# An antibody Fv against an XRE family regulator

A methionine sits in a loop between helices of the target, a bacterial XRE family transcriptional regulator. It is the site's only sulfur-bearing residue, flanked by a serine and a threonine, with an acidic helix just beyond. All structures and binding outcomes here are computed predictions, not measurements.

Target sequence: MPSKLIPAVAETVKSLRKSSGLTQEELAAAAELDRTYISGIERGVRNVSLSSIEKLSNALSMTLPDFFDELRNVLIQRDAD

Starting Fv: VH: EVQLVQSGAEVKKPGASVKVSCKASGYTENQNWVYWVRQAPGQGLEWIGEIHILISKTNFNEKFKSRATLTVDTSTSTAYLELSSLRSEDTAVYYCARGLFLSYWGQGTLVTVSS VL: DIQMTQSPSSLSASVGDRVTITCKASQNIDRNLAWFQQKPGKAPKGLIRSANILQSGVPSRFSGSGSGTDFTLTISSLQPEDFATYYCQQKNEIPMTFGQGTKVEIK

Co-folded model of the target and the binder:
């Protein structure tokens, strides 16, 4: 079966970044990650690490529970499609 | 738990400027944006702009861009909105908010602009 | 700019009633829709984010639904503390915009 989690994380990060009004470069700077790593996550071609999720959540002004609530919502929506 | 405390009410004449402060206390992790929203008497909510604490990026409603200045003093955990060239239609309660989804709000600051 | 239009502008209801408020966006905002409650003389309070995710501490009688352009806030059984004005808000693009508000009054 195709991966469900990698594309759901991609959609979640991209959606939250847009809601923040941040470019990929600005999110990368705020999270102390490389822009290419952010781009790879959002394109669904990178398996994001747990520590990177923490950095991204903080840079996106999200608590970890709130970030996972958003991811859960995306997974539910994608299963319905 | 975050608390946002804003400066007191202001009365200004047309053409003057006002500077509203918003001091955060408590845990502010994961609250990198400070949002400014106003509400004219009997009216709805209008976004003025926002400032990112870490990278100092600002985004403005174009309506206010030429007259509004947003700053942050990290040493005192205080954000500021300065609005210049005031007109009577700028009479409103001015709110600061924090969190990506504007989860935390200050108590509001009434700015009255009258001759 | 994305215009947010709420319906109705006001309504009268009794404690225990089911209340439904709608919000229509002038263009697709995906699920980037929040709901706020505001009581007179007070700052707004966040109720719902991302169309249907309840904010912390918000009673379960509040729920949200919708995506794209059409969104709904539902209060399943209205309580005395729920008489307030409700605003929808989009953050899909700058400028962030709010609906004009829906005042829920006691009947």
């Amino acid at each position: 079966m195709p991966s469900k989690l990698i594309p759901a994380v991609a959609e979640t990060v991209k959606s939250l970044r847009k809601s923040s009004g941040l470019t990929q470069e600005e999110l990368a700077a705020a999270a102390e990650l490389d822009r290419t790593y952010i781009s790879g996550i959002e394109r669904g071609v990178r398996n994001v690490s747990l520590s990177s999720i923490e950095k991204l959540s903080n840079a996106l002004s999200m608590t970890l529970p709130d970030f996972f609530d958003e991811l859960r919502n995306v997974l539910i929506q994608r299963d319905a499609d | 738990e975050v608390q946002l405390v804003q400066s007191g009410a202001e009365v200004k004449k047309p053409g003057a400027s006002v500077k509203v402060s918003c001091k955060a206390s408590g845990y502010t992790e994961n609250q990198n944006w400070v949002y400014w929203v106003r509400q004219a008497p009997g009216q709805g909510l209008e976004w003025i702009g926002e400032i990112h604490i870490l990278i100092s990026k600002t985004n403005f409603n174009e309506k206010f861009k030429s007259r509004a200045t947003l700053t942050v003093d990290t040493s005192t955990s205080t954000a500021y909105l300065e609005l210049s060239s005031l007109r009577s239609e700028d009479t409103a309660v001015y709110y600061c908010a924090r969190g990506l989804f504007l989860s935390y709000w200050g108590q509001g600051t009434l700015v009255t602009v009258s001759s | 700019d994305i215009q947010m239009t709420q319906s109705p502008s006001s309504l009268s209801a009794s404690v225990g009633d089911r209340v439904t408020i709608t919000c229509k966006a002038s263009q697709n905002i995906d699920r980037n829709l929040a709901w706020f409650q505001q009581k007179p003389g007070k700052a707004p309070k966040g109720l719902i984010r991302s169309a249907n995710i309840l904010q912390s501490g918000v009673p379960s009688r509040f729920s949200g639904s919708g995506s794209g352009t059409d969104f709904t806030l539902t209060i399943s059984s209205l309580q005395p503390e729920d008489f307030a004005t409700y605003y929808c808000q989009q953050k899909n693009e700058i400028p962030m915009t709010f609906g004009q508000g829906t005042k829920v009054e006691i009947k």

HC and LC mark residues of the binder's heavy and light chains, and residues with neither label belong to the target. Numbering is sequential along each chain.

At the start, HC N30, HC L100 and HC F101 gather around that methionine, M62. HC W33 lies against S20 and L22, HC K57 pairs with E26, and framework residue LC R49 forms salt bridges with D66, D69 and E70. Each design is compared with the baseline, the best design so far.

## 1. HC N30H

Histidine at this CDR-H1 position scores about level with the baseline and is not kept. Like the asparagine, it rests against S61, M62 and T63, but it trades contact with N58 for a hydrogen bond to the M62 backbone. The exchange may roughly balance.

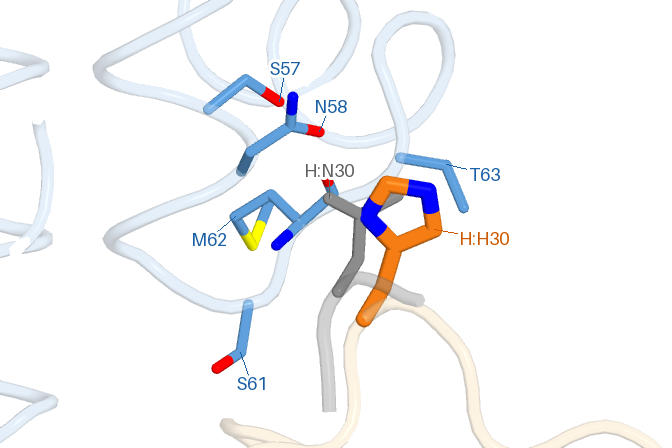
HC N30H, with the old side chain in gray, the new one in orange, and target residues S57, N58, S61, M62 and T63 in blue. The close-ups each come from a single predicted structure, whose polar contacts are dashed; only those that persist from model to model count as bonds in the text.

## 2. LC N52D

This CDR-L2 edit is expected to hurt, so the baseline stands. Asparagine hydrogen-bonds to N73, whereas aspartate finds no lasting contact, and neighboring LC I53 loses touch with E70. Aspartate lacks the amide's hydrogen-bond donor and brings negative charge toward an acidic helix, either of which could explain the drop.

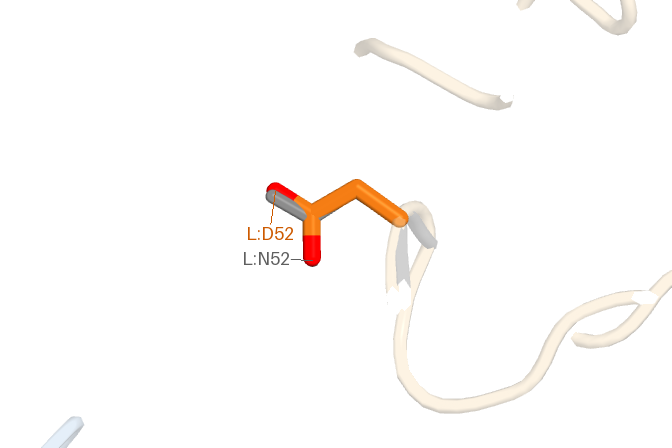
LC N52D, with the old binder superimposed on the new pose and no target residue near enough to show.

## 3. HC L100S

Serine in this CDR-H3 position is predicted to boost binding, and the design becomes the baseline. Leucine lies against S19, S20 and M62. Serine instead engages S61, hydrogen-bonding to its backbone through both side chain and main chain.

The HC W33 backbone also gains a bond to S61, HC H52 to the A59 backbone, and HC N32 to N58, although bonds to G21 and S19 disappear. The smaller residue may let the heavy chain settle more comfortably on the target loop.

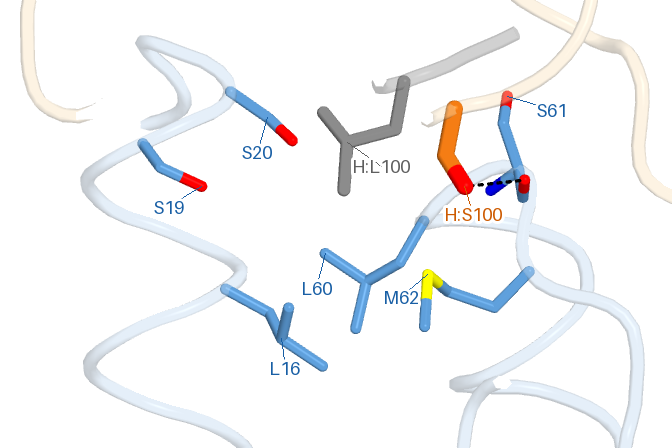
HC L100S among target residues L16, S19, S20, L60, S61 and M62.

## 4. LC N32W

Placing tryptophan here in CDR-L1 leaves predicted binding about the same, and the edit is set aside. Asparagine only grazes S15, while the indole ring spreads over S15, L16, S19 and E70. LC R31 gains a salt bridge to E70, but heavy-chain contacts with S20 and D66 are lost, perhaps canceling the gains.

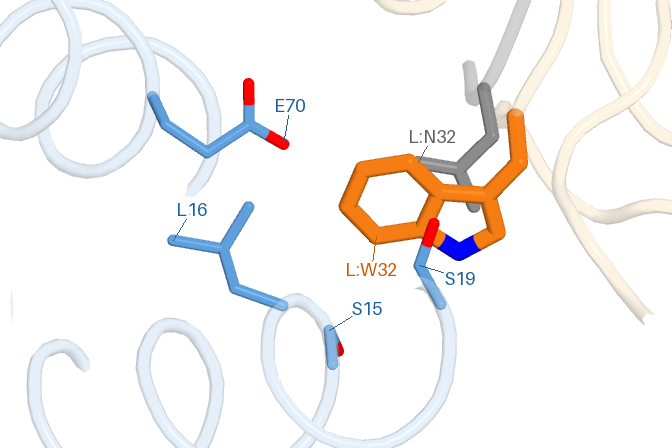
LC N32W beside target residues S15, L16, S19 and E70.

## 5. LC N52Y

With tyrosine at this CDR-L2 position, the design scores below the baseline and is dropped. In the current baseline the asparagine merely brushes N73, whereas tyrosine leans on it and forms a hydrogen bond. HC F101 loses contact with D66, but the contacts do not clearly explain the decline.

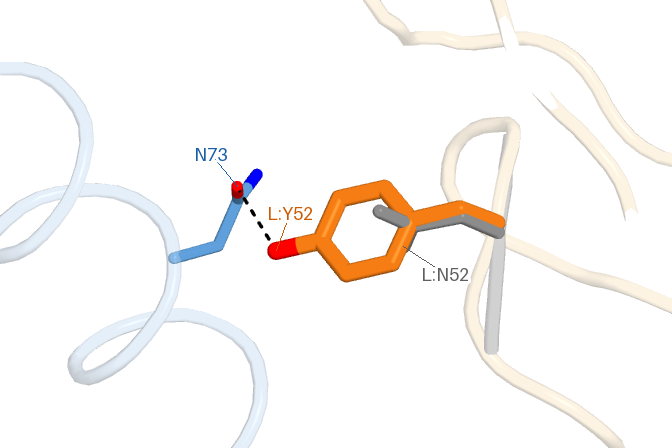
LC N52Y next to target residue N73.

## 6. HC N30T

Threonine here in CDR-H1 is predicted to diminish binding, so asparagine stays. The baseline asparagine hydrogen-bonds to N58 and the M62 backbone. Threonine still touches M62 and T63 but makes neither bond, probably because its short, branched side chain cannot place a polar group as far out.

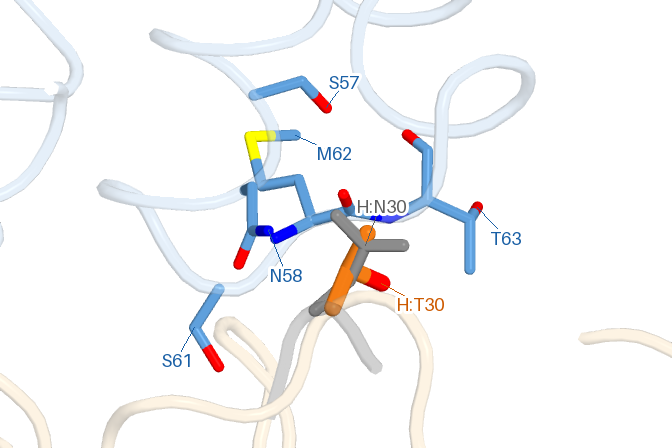
HC N30T with target residues S57, N58, S61, M62 and T63.

## 7. HC I55Y

This CDR-H2 edit scores far below the baseline and is discarded. Isoleucine fits against E26, A29 and A30, where the alanines offer a helical surface suited to a compact aliphatic group. The tyrosine design yields no reliable model of the complex, so crowding by the larger ring is only a guess.

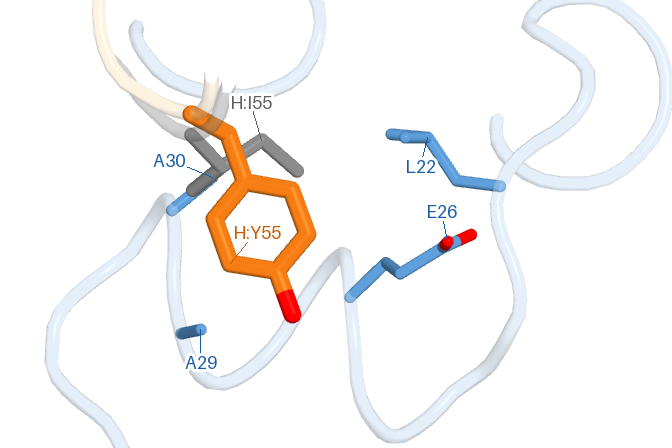
HC I55Y near target residues L22, E26, A29 and A30.

## 8. HC G99R

Arginine in place of this CDR-H3 glycine is expected neither to help nor to hurt, and glycine remains. Glycine scarcely reaches S61, and arginine only skims S61, T63 and D66. No salt bridge forms with D66, a reminder that nearby opposite charges need not pair.

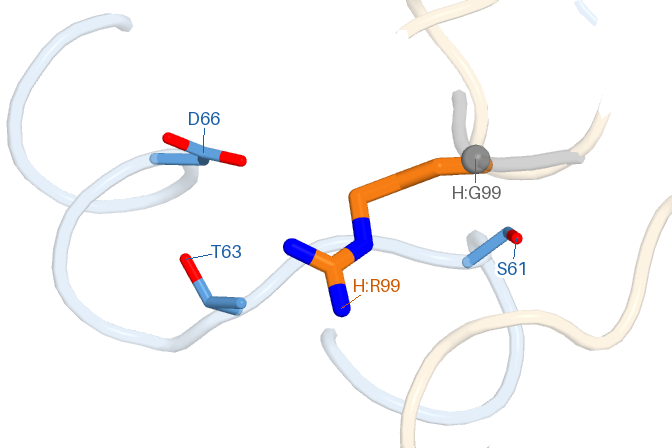
HC G99R alongside target residues S61, T63 and D66.

## 9. HC H52R

Predicted binding diminishes sharply with this CDR-H2 edit, and the baseline is unchanged. Histidine hydrogen-bonds to the A59 backbone. The arginine design cannot be placed on the target with confidence, so its contacts are unknown. A long, charged side chain may fit poorly where a compact ring meets the main chain.

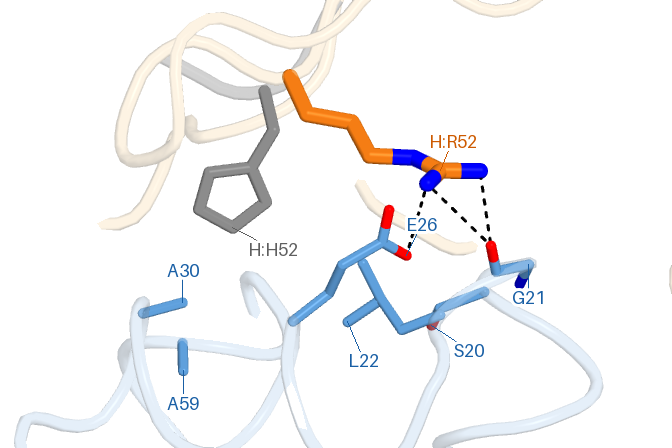
HC H52R with target residues S20, G21, L22, E26, A30 and A59.

## 10. HC K57Y

Exchanging this CDR-H2 lysine for tyrosine is expected to hurt badly, so lysine is retained. Both residues lie against E26, but only lysine can form a salt bridge with it. Hydrogen bonds from HC N32 to N58 and between the HC S100 and S61 backbones also vanish. The charge pair plausibly helps position the heavy chain.

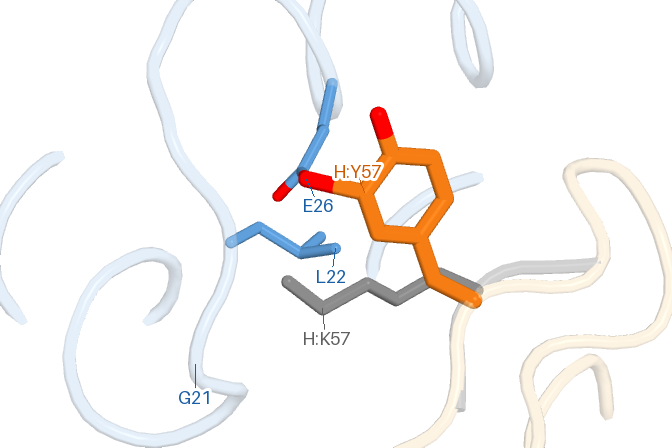
HC K57Y beside target residues G21, L22 and E26.

## 11. LC R31H

This CDR-L1 edit makes little predicted difference and is not carried forward. Arginine has only glancing contact with N73, V74 and Q77, and histidine has no persistent partner. The position appears peripheral, with little to lose.

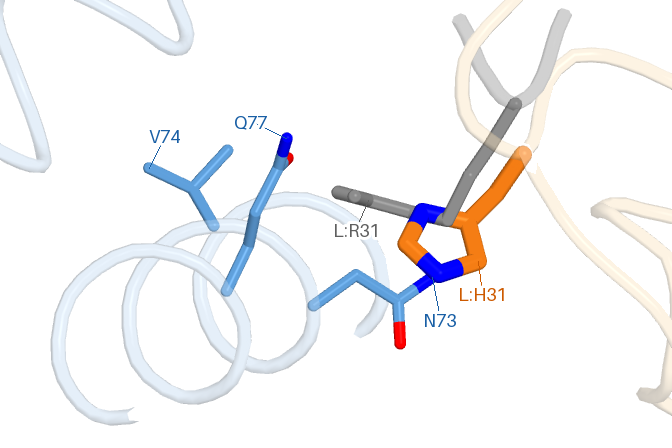
LC R31H near target residues N73, V74 and Q77.

## 12. HC N30V

Valine at this CDR-H1 position scores far below the baseline, which stands. Of asparagine's contacts with N58, M62 and T63, only nonpolar contact with M62 survives, and HC N32 also loses a bond to N58. With histidine tolerated earlier, threonine worse and valine much worse, the position seems to need both polarity and reach.

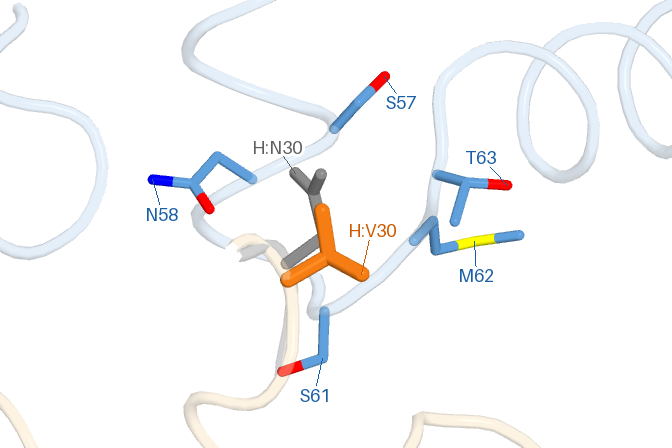
HC N30V facing target residues S57, N58, S61, M62 and T63.

## 13. HC N32A

Trimming this CDR-H1 residue to alanine scores on a par with the baseline, and the edit is not adopted. Asparagine's hydrogen bonds to N58 go, while the bond from its own backbone to S61 persists. The side-chain bonds may add little, since polar groups must give up bonds to water to form them.

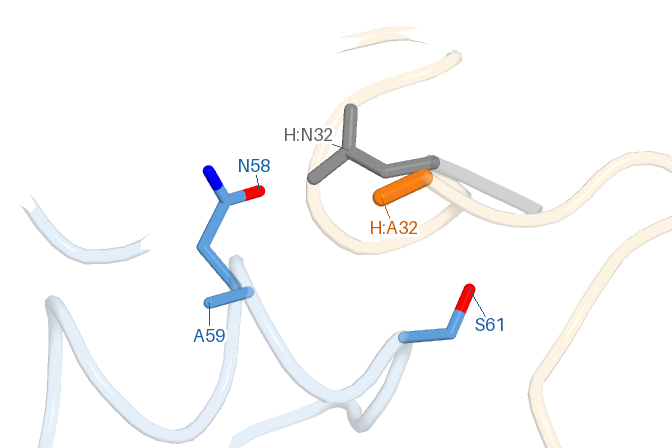
HC N32A with target residues N58, A59 and S61.

## 14. HC W33L

Leucine for this CDR-H1 tryptophan is predicted to boost binding greatly, giving a new baseline. Tryptophan covers S20 and L22. Leucine sits against S20 and S61 and keeps the backbone hydrogen bond to S61.

Other residues adjust: HC H52 takes up contact with L22, HC N59 moves its hydrogen bond from the backbone of S20 to that of G21, and HC F101 shifts from D66 to E70. A smaller hydrophobic side chain apparently lets the surrounding loops fit better.

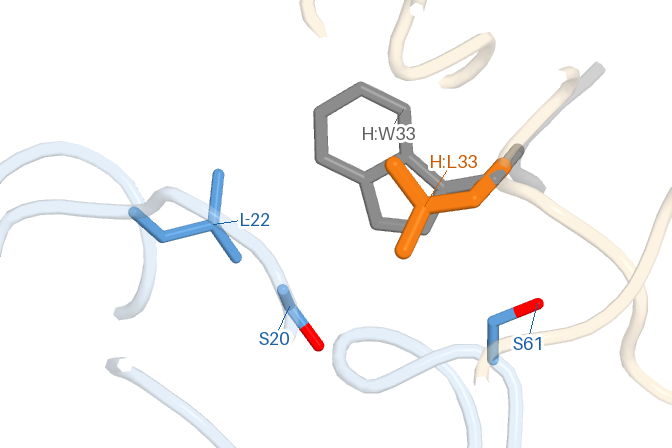
HC W33L among target residues S20, L22 and S61.

## 15. LC N32W

On the baseline carrying HC L33, this CDR-L1 edit is expected to hurt and is left out. Tryptophan again covers S15, L16, S19 and E70, but the asparagine it replaces now hydrogen-bonds to S15, and HC L33 loses contact with S20. Those costs may explain why an edit that is neutral in design 4 is unfavorable here.

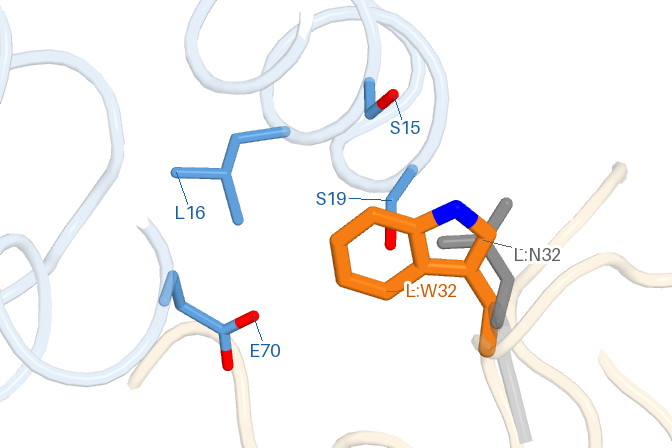
LC N32W with target residues S15, L16, S19 and E70.

## 16. HC S100L

Restoring leucine in CDR-H3 scores above the baseline and is carried forward. In that baseline, serine simply rests against S61. Leucine reaches L16, S19 and S20 as well, and its backbone hydrogen-bonds to that of S61. LC N92 gains a bond to K18, while LC N32 loses its bond to S15.

The preference of design 3 is thus reversed: serine is favored alongside HC W33, and leucine alongside HC L33. Both positions can contact S20, so tryptophan and leucine may compete for space that a pair of leucines can share.

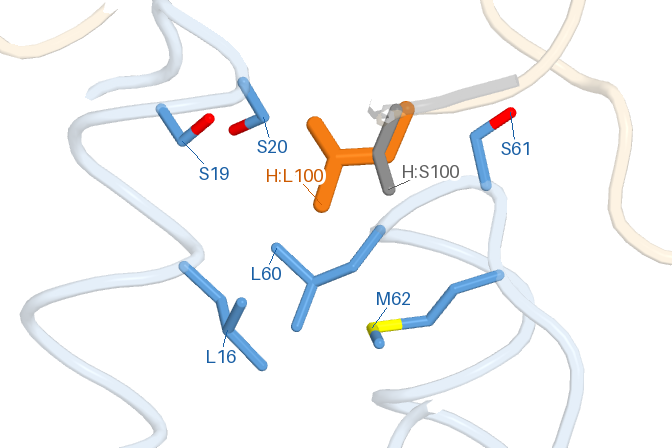
HC S100L among target residues L16, S19, S20, L60, S61 and M62.

## 17. LC S50N

This CDR-L2 edit is predicted to diminish binding severely, so serine stays. Either residue hydrogen-bonds to E70. With asparagine, however, LC R49 loses its bond to the D66 backbone, LC N52 its bond to N73, and LC N92 its bond to K18. The extra bulk may displace the light chain, at a cost that new heavy-chain contacts do not repay.

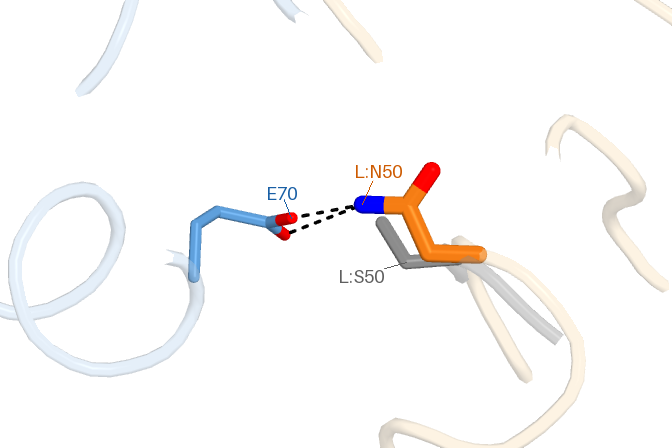
LC S50N next to target residue E70.

## What this target wants from a binder

The best overall is design 16: VH: EVQLVQSGAEVKKPGASVKVSCKASGYTENQNLVYWVRQAPGQGLEWIGEIHILISKTNFNEKFKSRATLTVDTSTSTAYLELSSLRSEDTAVYYCARGLFLSYWGQGTLVTVSS VL: DIQMTQSPSSLSASVGDRVTITCKASQNIDRNLAWFQQKPGKAPKGLIRSANILQSGVPSRFSGSGSGTDFTLTISSLQPEDFATYYCQQKNEIPMTFGQGTKVEIK

It scores far above the starting Fv, and its interface is modeled with confidence. Because the edits at HC position 100 cancel, it differs from the start only by HC W33L.

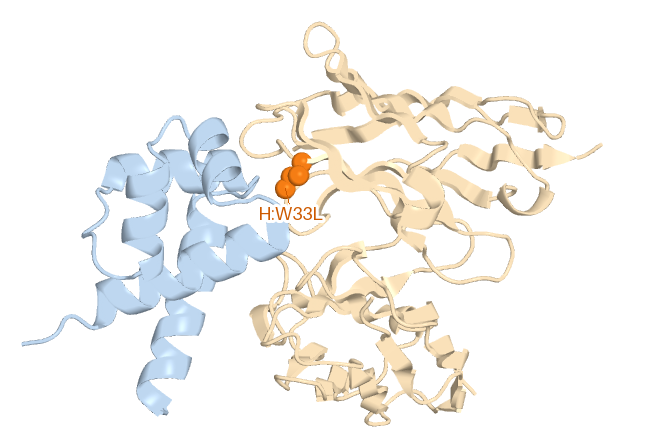
The whole final complex, with the target in pale blue, the binder in pale orange and the side chain changed by HC W33L as orange spheres.

At the center of the site, the predictions favor medium-sized hydrophobic side chains. HC L33 and HC L100 meet S20 and S61 while their backbones hydrogen-bond to S61, and HC F101 lies against M62. The two leucine positions are best chosen together. Nearby, HC position 30 favors a polar side chain with enough reach, such as asparagine, whereas HC position 32 tolerates alanine.

In CDR-H2, the predictions favor compact HC H52 at the A59 backbone, aliphatic HC I55 against A29 and A30, and positive HC K57 opposite E26. Along the acidic helix, they favor the small, neutral, polar LC S50 and LC N52. LC R49 supplies the modeled salt bridges there, although no edit tests its importance.

The predictions argue against short, branched residues at HC position 30, loss of the charge facing E26, and aspartate at LC position 52. They also discourage added bulk: none of the tyrosines, tryptophans or arginines introduced scores above its baseline, even where it touches more of the target.